Engineer: The target is a bacterial thioesterase of the PaaI family, possibly just one domain of it, and the site spans its N-terminal segment and nearby strands and loops. The starting design is an 82-residue minibinder.

Target sequence: MNIDDLPQIPSREFMGGAVQSVEDDGSRASVRFRPPEGMTNPHGTVQGGFVAAMVDDTVSLATWFAGGERTFVTSSLSCFYLRPVPAGVGLLVTCELVRVGQRQAVFEAVVQVDGDHTPLVKAVQIQSFL

Starting binder sequence: DEAEEAIKEALEEIIEALKDAETQEEAEEIINSMPDEEVENALSAVDELFGEGLYGKLGFTNSQKRILNMASDALYEWARSQ

Computed backbone of the complex, before any changes:
Amino acid sequence: MNIDDLPQIPSREFMGGAVQSVEDDGSRASVRFRPPEGMTNPHGTVQGGFVAAMVDDTVSLATWFAGGERTFVTSSLSCFYLRPVPAGVGLLVTCELVRVGQRQAVFEAVVQVDGDHTPLVKAVQIQSFL
Amino acid sequence: DEAEEAIKEALEEIIEALKDAETQEEAEEIINSMPDEEVENALSAVDELFGEGLYGKLGFTNSQKRILNMASDALYEWARSQ
């Protein structure tokens, strides 16, 4: 995939996000994020709602390709916050397609510190095609 | 305005230096081989890029942004090791 063919996404830019990779069939995608300080709480962690936004961005990138460029909406996003997400470091969000059908696609996602394999957040997201 | 151009030029230099790095480890190796003054200048530009909300304003391509995120991680790792 040539990532320069992808559109610029203002919300991804706001979160300090840059596409790492996306498979042509939407089976896997990854995006690196460096969240701005405004997304962190006073204890030095990234607020869970902003982490969910990073997951949503990554899954939506993959959904576009898994659905053959059909429009879609998010039906659900469930995040399981296993460990604190530290501020001031780069984060890697990776998603993998679990299944895709005529009406929906299901993804799993993991949030980790870039370069560290310990999962900080795990998520499941269901996208509905229009 | 003039400050934004200086930041962009410094970022373009680190993008060029890391254009062939495909992994975080390769980016770190390149940064470790660079003169400290150049690394410090690049780190300062990356701090401004993310700290001043310039990431969407400087006209970088997705490929350049990918390099910039990889570079920033490697530059901060270099800084922690000093």

How do they meet?

Analyst: All structures and binding outcomes here are computed, not measured. The binder's fourth helix runs from the target's Ile3 and Asp4 to its Arg34, with binder Phe50 and Tyr55 making contact alongside.

Engineer: What happens if the binder takes tyrosine 55 to aspartate, serine 63 to glutamate, arginine 66 to lysine and tyrosine 76 to tryptophan?

Analyst: Predicted binding is much weaker, with no reliable placement on the target. The new carboxylates replace side chains touching the target's acidic Glu13 and Asp4, so repulsion is plausible, though no mutation is isolated.

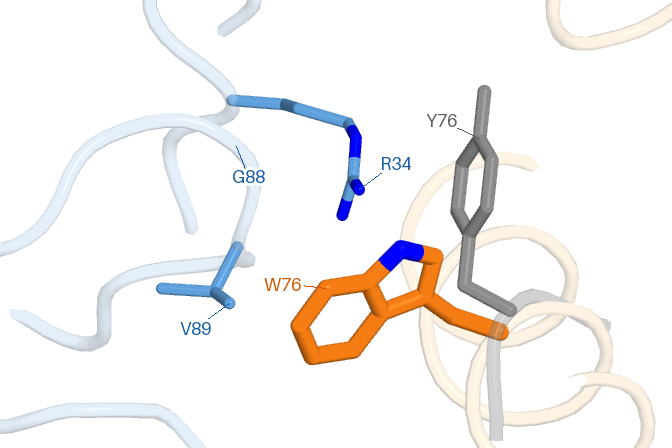
Tyrosine 76 to tryptophan, overlaid on the earlier pose near target Arg34, with the old side chain gray, the new one orange and target residues blue. Only one of the repeated predictions is pictured each time, with dashes for its possible hydrogen bonds; the text follows the consensus of the predictions, so the two can differ.

Engineer: And asparagine 69 to glutamine, in the fourth helix?

Analyst: The prediction is essentially unchanged, so the starting design stays. The longer amide still hydrogen-bonds to the target's Gly16 backbone and lies against Ala18. Added contacts with target Arg32 bring no clear benefit.

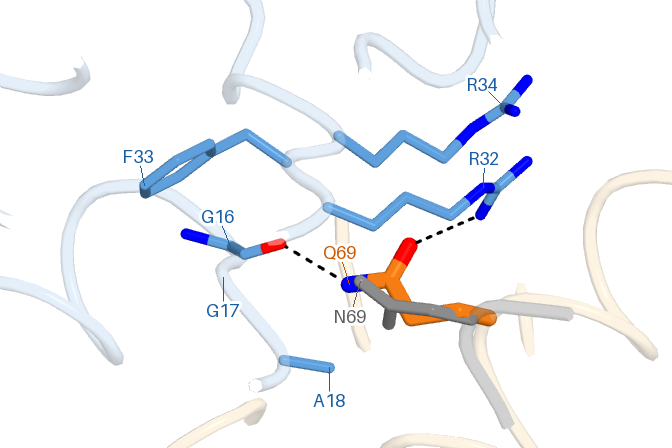
Asparagine 69 to glutamine, near target Gly16, Ala18 and Arg32.

Engineer: One turn along, what about aspartate 73 to asparagine?

Analyst: That is predicted to strengthen binding, and the variant becomes the working design. Asp73 formed a salt bridge with target Arg34 but sat close to the like-charged Asp114. The neutral amide hydrogen-bonds to both, so relieving repulsion probably outweighs losing the salt bridge.

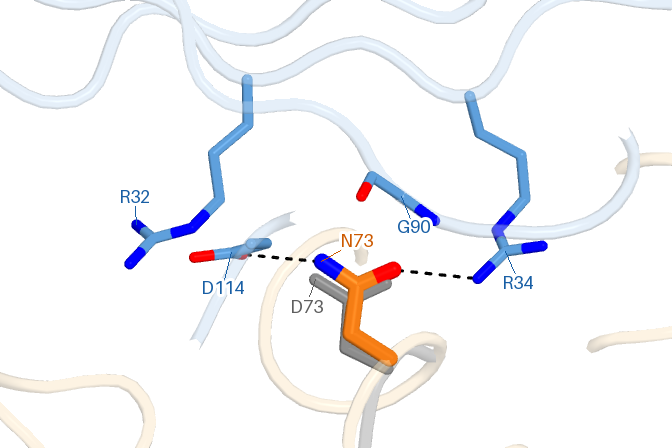
Aspartate 73 to asparagine, near target Arg34 and Asp114.

Engineer: How does glycine 56 to serine fare with arginine 66 to serine?

Analyst: It comes out far behind in the prediction. In the loop, Ser56 gains contact with target Glu13. Ser66 trades arginine's packing against target Ile3 and Gln20 for a hydrogen bond to Arg32, and binder Asn73 loses its bond to Arg34. Either mutation could contribute.

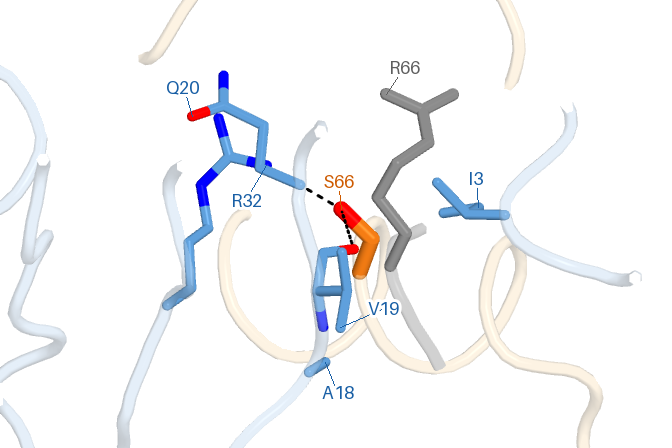
Arginine 66 to serine, near target Ile3, Gln20 and Arg32.

Engineer: What about threonine 61 to serine with asparagine 69 to serine?

Analyst: The pair is expected to enhance affinity, and both enter the working design. Loop position 61 still only grazes the target. Ser69 gives up contact with target Ala18 but hydrogen-bonds to Gln20, while binder Arg66 bonds to the Gln20 backbone and binder Gln24 to Arg32. That network may explain the gain, though the mutations aren't separated.

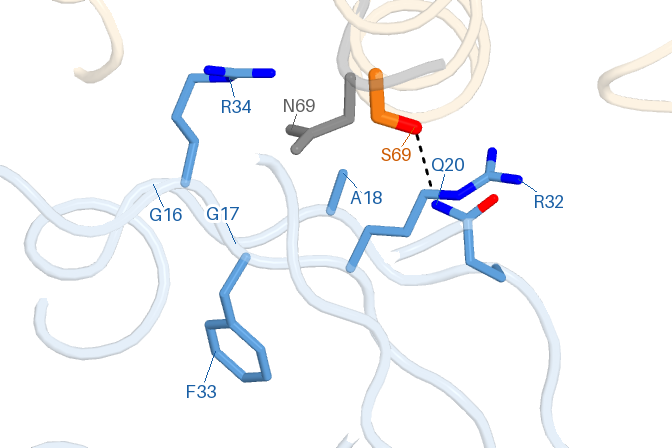
Asparagine 69 to serine, near target Ala18, Gln20 and Arg32.

Engineer: Suppose we combine arginine 66 to serine with methionine 70 to arginine?

Analyst: This variant is less likely to bind, by the model. Arg70 rests against target Arg32, which Met70 only brushed, bringing two positive charges together. Ser66 hardly reaches the target, and the hydrogen bonds from binder Gln24 and Ser69 disappear.

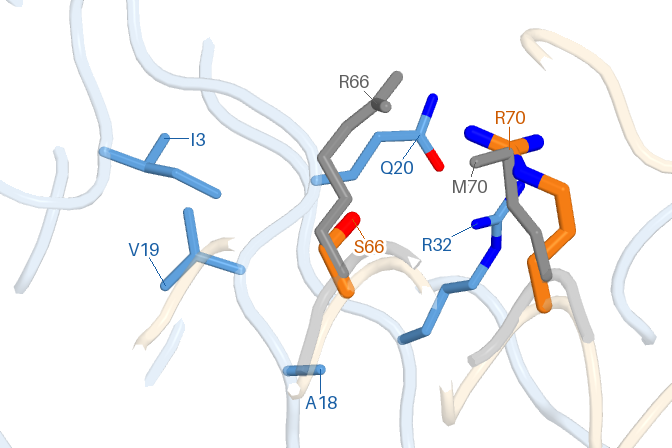
Arginine 66 to serine and methionine 70 to arginine, near target Gln20 and Arg32.

Engineer: And arginine 66 to serine with serine 69 to isoleucine?

Analyst: Predicted binding is far weaker, and no dependable pose emerges. Both original residues hydrogen-bonded to target Gln20, so losing them may leave that strand unanchored.

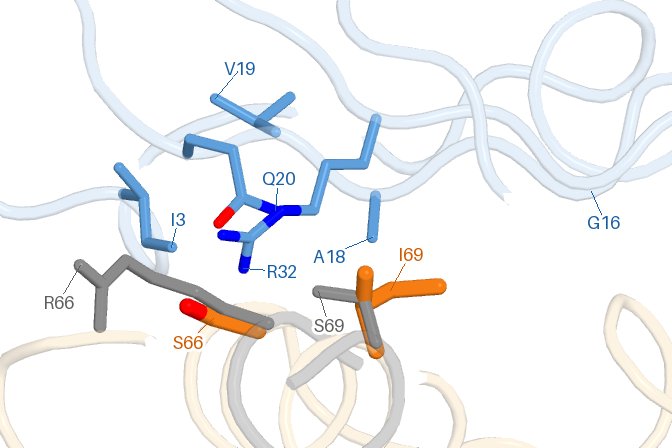
Arginine 66 to serine and serine 69 to isoleucine, overlaid on the earlier pose near target Gln20 and Arg32.

Engineer: What do asparagine 73 to histidine and tyrosine 76 to glutamine do?

Analyst: They are expected to reduce affinity sharply. His73 loses the amide's bonds to target Arg34 and Asp114, and Gln76 only skims Arg34, where the aromatic ring had packed. Either loss could loosen this end of the helix.

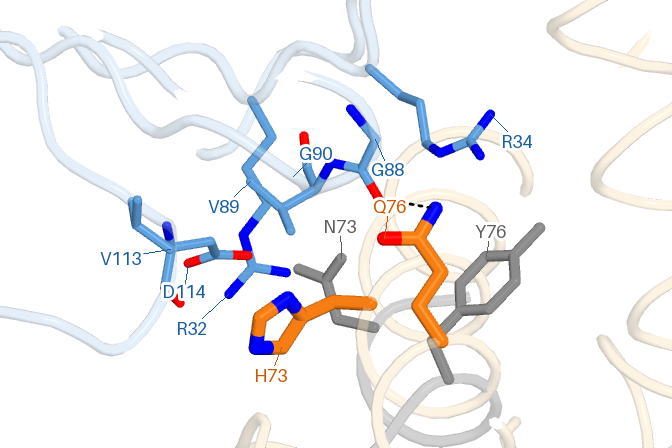
Asparagine 73 to histidine and tyrosine 76 to glutamine, near target Arg34 and Asp114.

Engineer: What about arginine 66 to serine alone?

Analyst: It is predicted to weaken binding greatly. The short side chain loses the packing on target Ile3 and Gln20 and the backbone hydrogen bond, and the bonds from binder Gln24 and Ser69 go too. In this working design, arginine's reach seems to support its neighbors.

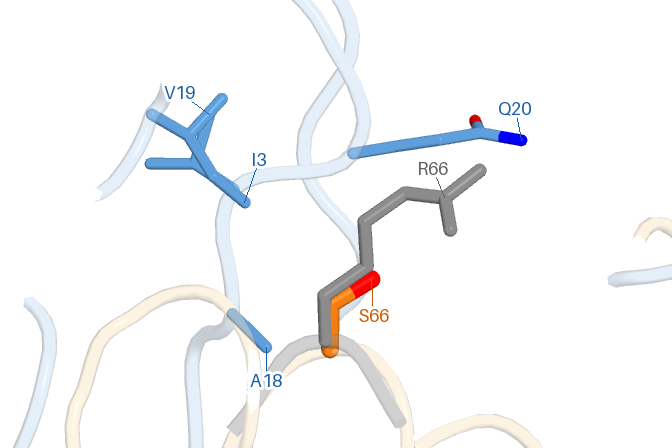
Arginine 66 to serine, near target Ile3, Ala18, Val19 and Gln20.

Engineer: How about glutamine 24 to glutamate, tyrosine 55 to asparagine, serine 61 to glutamate and tyrosine 76 to alanine?

Analyst: That variant falls far behind in the prediction, without a trustworthy pose. It removes one ring from target Glu13, Gly16 and Gly17 and another from Arg34, and puts an acid near target Asp4. The blame can't be divided among them.

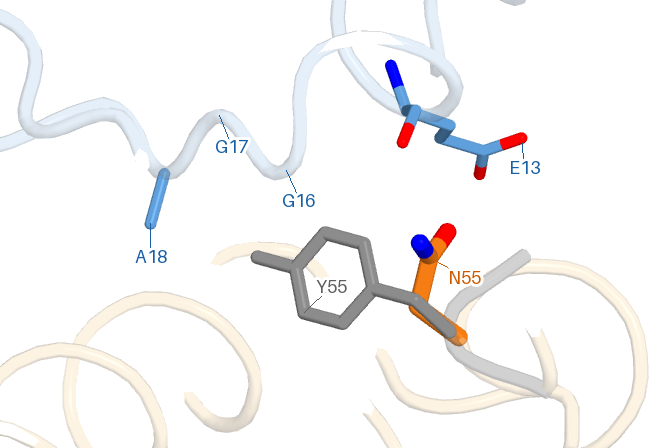
Tyrosine 55 to asparagine, overlaid on the earlier pose near target Glu13, Gly16 and Gly17.

Engineer: And phenylalanine 50 to tyrosine with arginine 66 to tyrosine?

Analyst: Predicted binding is about the same, so neither is kept. Tyr50, in the third helix, lies against target Arg34 as phenylalanine did. Tyr66 packs against and hydrogen-bonds to target Gln20, suggesting that size and polarity can stand in for arginine's charge.

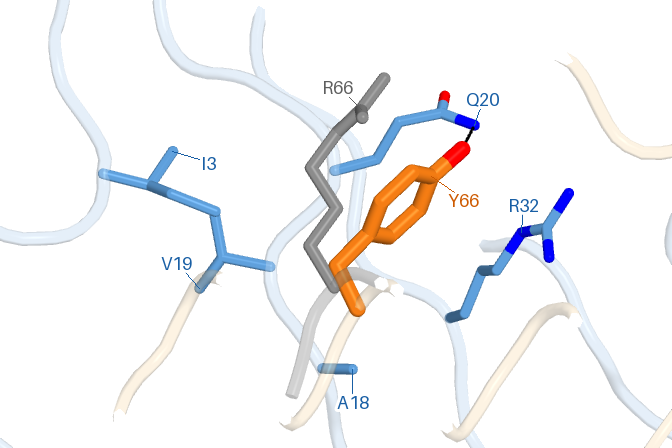
Arginine 66 to tyrosine, near target Ile3, Gln20 and Arg32.

Engineer: What does serine 69 to isoleucine do by itself?

Analyst: The variant is much less likely to bind, by the model, and has no convincing placement. Isoleucine cannot make serine's hydrogen bond to target Gln20, and its branched bulk may fit poorly in this arrangement.

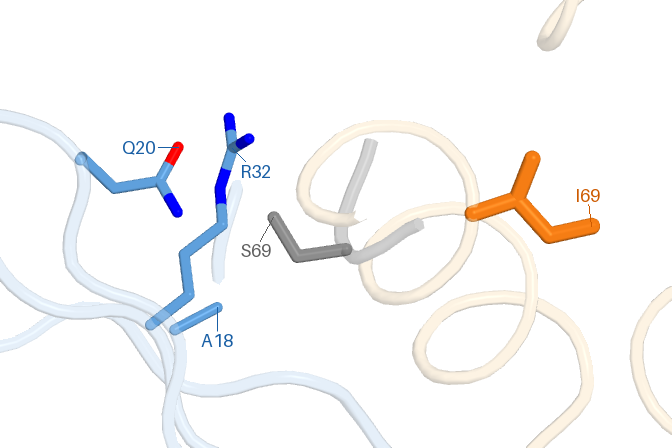
Serine 69 to isoleucine, overlaid on the earlier pose near target Ala18, Gln20 and Arg32.

Engineer: What about serine 69 to glutamine with tyrosine 76 to tryptophan?

Analyst: Expected affinity drops steeply. Gln69 trades the bond to target Gln20 for one to the Gly16 backbone, while Trp76 makes no lasting contact in place of tyrosine's packing on Arg34. Glutamine was tolerated earlier, which casts suspicion on tryptophan, but the background differed.

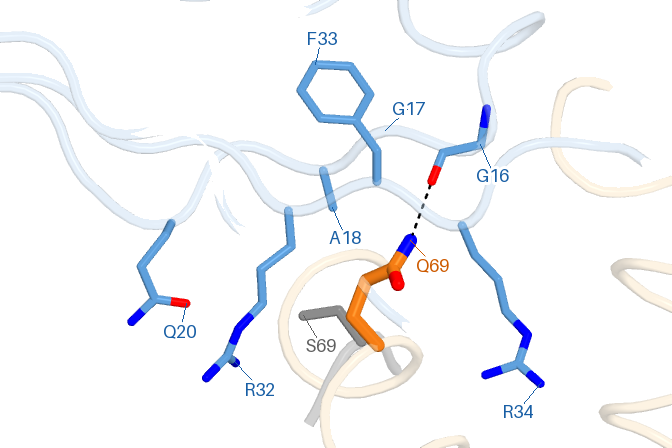
Serine 69 to glutamine, near target Gly16, Gln20 and Arg32.

Engineer: How do glycine 51 to aspartate, glycine 53 to histidine, arginine 66 to serine and serine 69 to isoleucine fare together?

Analyst: They come out ahead in the prediction, and all four join the working design. Ser66 now hydrogen-bonds to target Arg32, Ile69 packs along Arg32, Phe33 and Arg34, and binder Met70 settles against Arg32. Binder Asn73 loses its earlier side-chain partners, bonding instead to the backbone of target Gly90 and Asp114.

Ser66 with Ile69 did badly in the same background before, so one or both glycine replacements make the difference. Neither has steady target contact. They may reshape the end of the third helix and the following loop, but the contacts can't establish that.

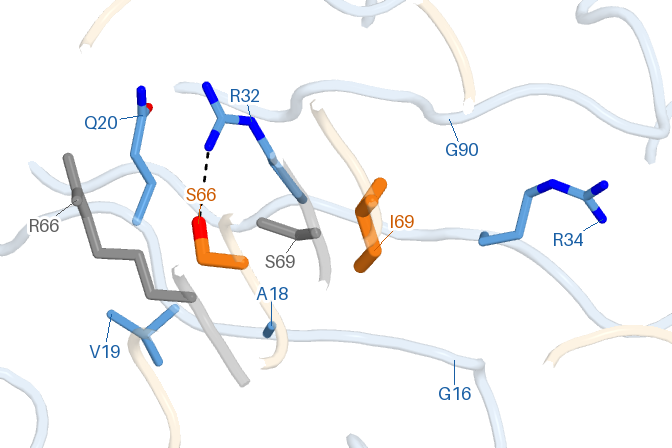
Serine 69 to isoleucine and arginine 66 to serine, near target Gln20, Arg32 and Arg34.

Engineer: And glutamine 64 to glutamate?

Analyst: Predicted binding holds level, and the mutation isn't adopted. Although it lies in the fourth helix, this position makes no stable target contact with either side chain.

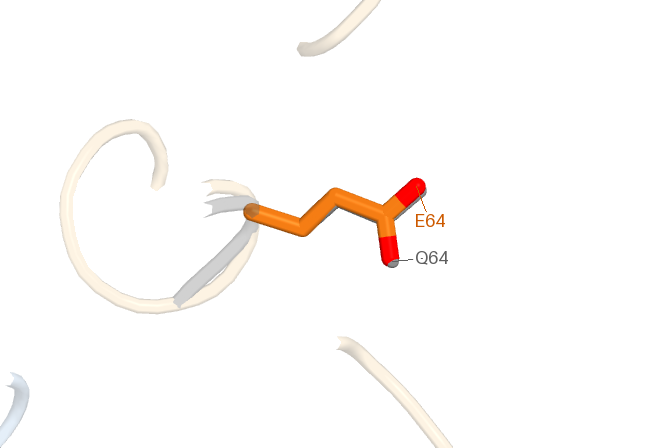
Glutamine 64 to glutamate, with no target residue close enough to draw.

Engineer: What about serine 63 to methionine, lysine 65 to arginine, isoleucine 69 to threonine and methionine 70 to glutamate?

Analyst: The set is predicted to weaken binding severely, leaving no reliable pose. Methionine lacks the hydroxyl that bonded to target Asp4, arginine may alter lysine's pairing with Gln8 and Glu13, and the other two reduce nonpolar surface against Arg32. Any of these could matter.

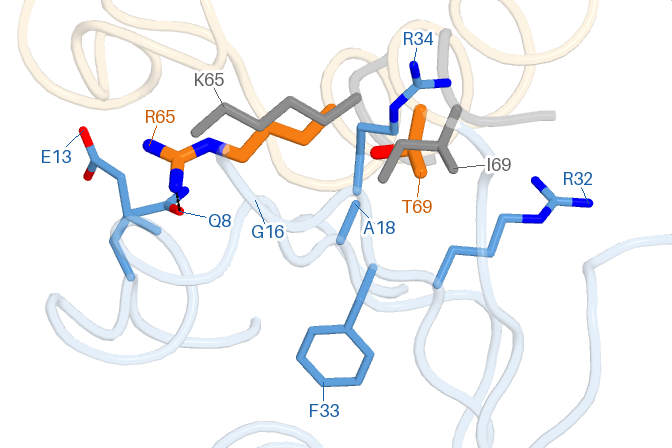
Isoleucine 69 to threonine and lysine 65 to arginine, near target Gln8, Glu13 and Arg32.

Engineer: And leucine 49 to alanine, in the third helix?

Analyst: Predicted binding is much weaker. Neither residue holds contact with the target, yet binder Tyr55 loses its packing on target Glu13. Leucine may support the fold that positions that loop.

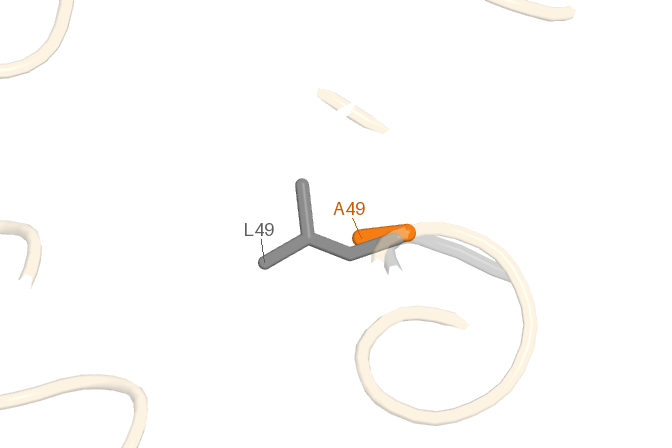
Leucine 49 to alanine, with no target residue close enough to draw.

Engineer: What of glycine 56 to proline, serine 61 to threonine, serine 63 to arginine and serine 66 to lysine?

Analyst: The variant is far less likely to bind, by the model, and its placement is uncertain. The three serines had hydrogen-bonded to target Asp4 or Arg32. Lysine could repel Arg32 and proline could strain the loop, but neither effect is isolated.

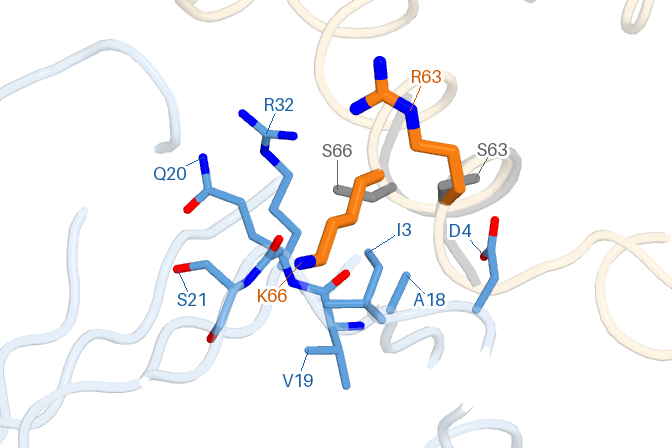
Serine 66 to lysine and serine 63 to arginine, overlaid on the earlier pose near target Asp4, Gln20 and Arg32.

Engineer: Which design is best overall?

Analyst: The one carrying Asp51, His53, Ser61, Ser66, Ile69 and Asn73. Its predicted binding is much stronger than the starting design's, with a confidently modelled interface.

Final binder sequence: DEAEEAIKEALEEIIEALKDAETQEEAEEIINSMPDEEVENALSAVDELFDEHLYGKLGFSNSQKSILIMASNALYEWARSQ

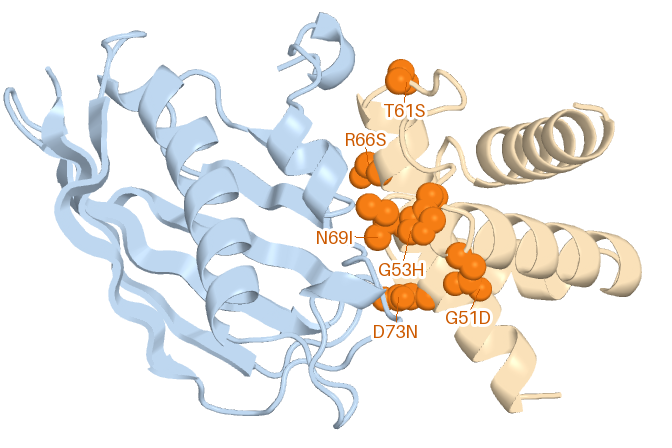
The final complex, with the target pale blue, the binder pale orange and side chains that differ from the start as orange spheres.

Engineer: So what does this target want from a binder?

Analyst: The predictions favor small polar side chains at binder positions 61 to 63, hydrogen-bonding around target Ile3 and Asp4, and Lys65 pairing with target Gln8 and Glu13. They favor a neutral amide at 73 near target Asp114, and the retained aromatics: Tyr55 over target Glu13, Gly16 and Gly17, and Phe50 and Tyr76 at Arg34.

Binder positions 66 and 69 depend on context. A large polar residue at 66 suits Ser69, while Ser66 and Ile69, with Met70 against target Arg32, are favored only alongside the glycine replacements at 51 and 53. The predictions argue against trimming binder Leu49 and, less firmly, against removing the tyrosines or placing like charges beside target Asp4, Glu13, Arg32 or Asp114.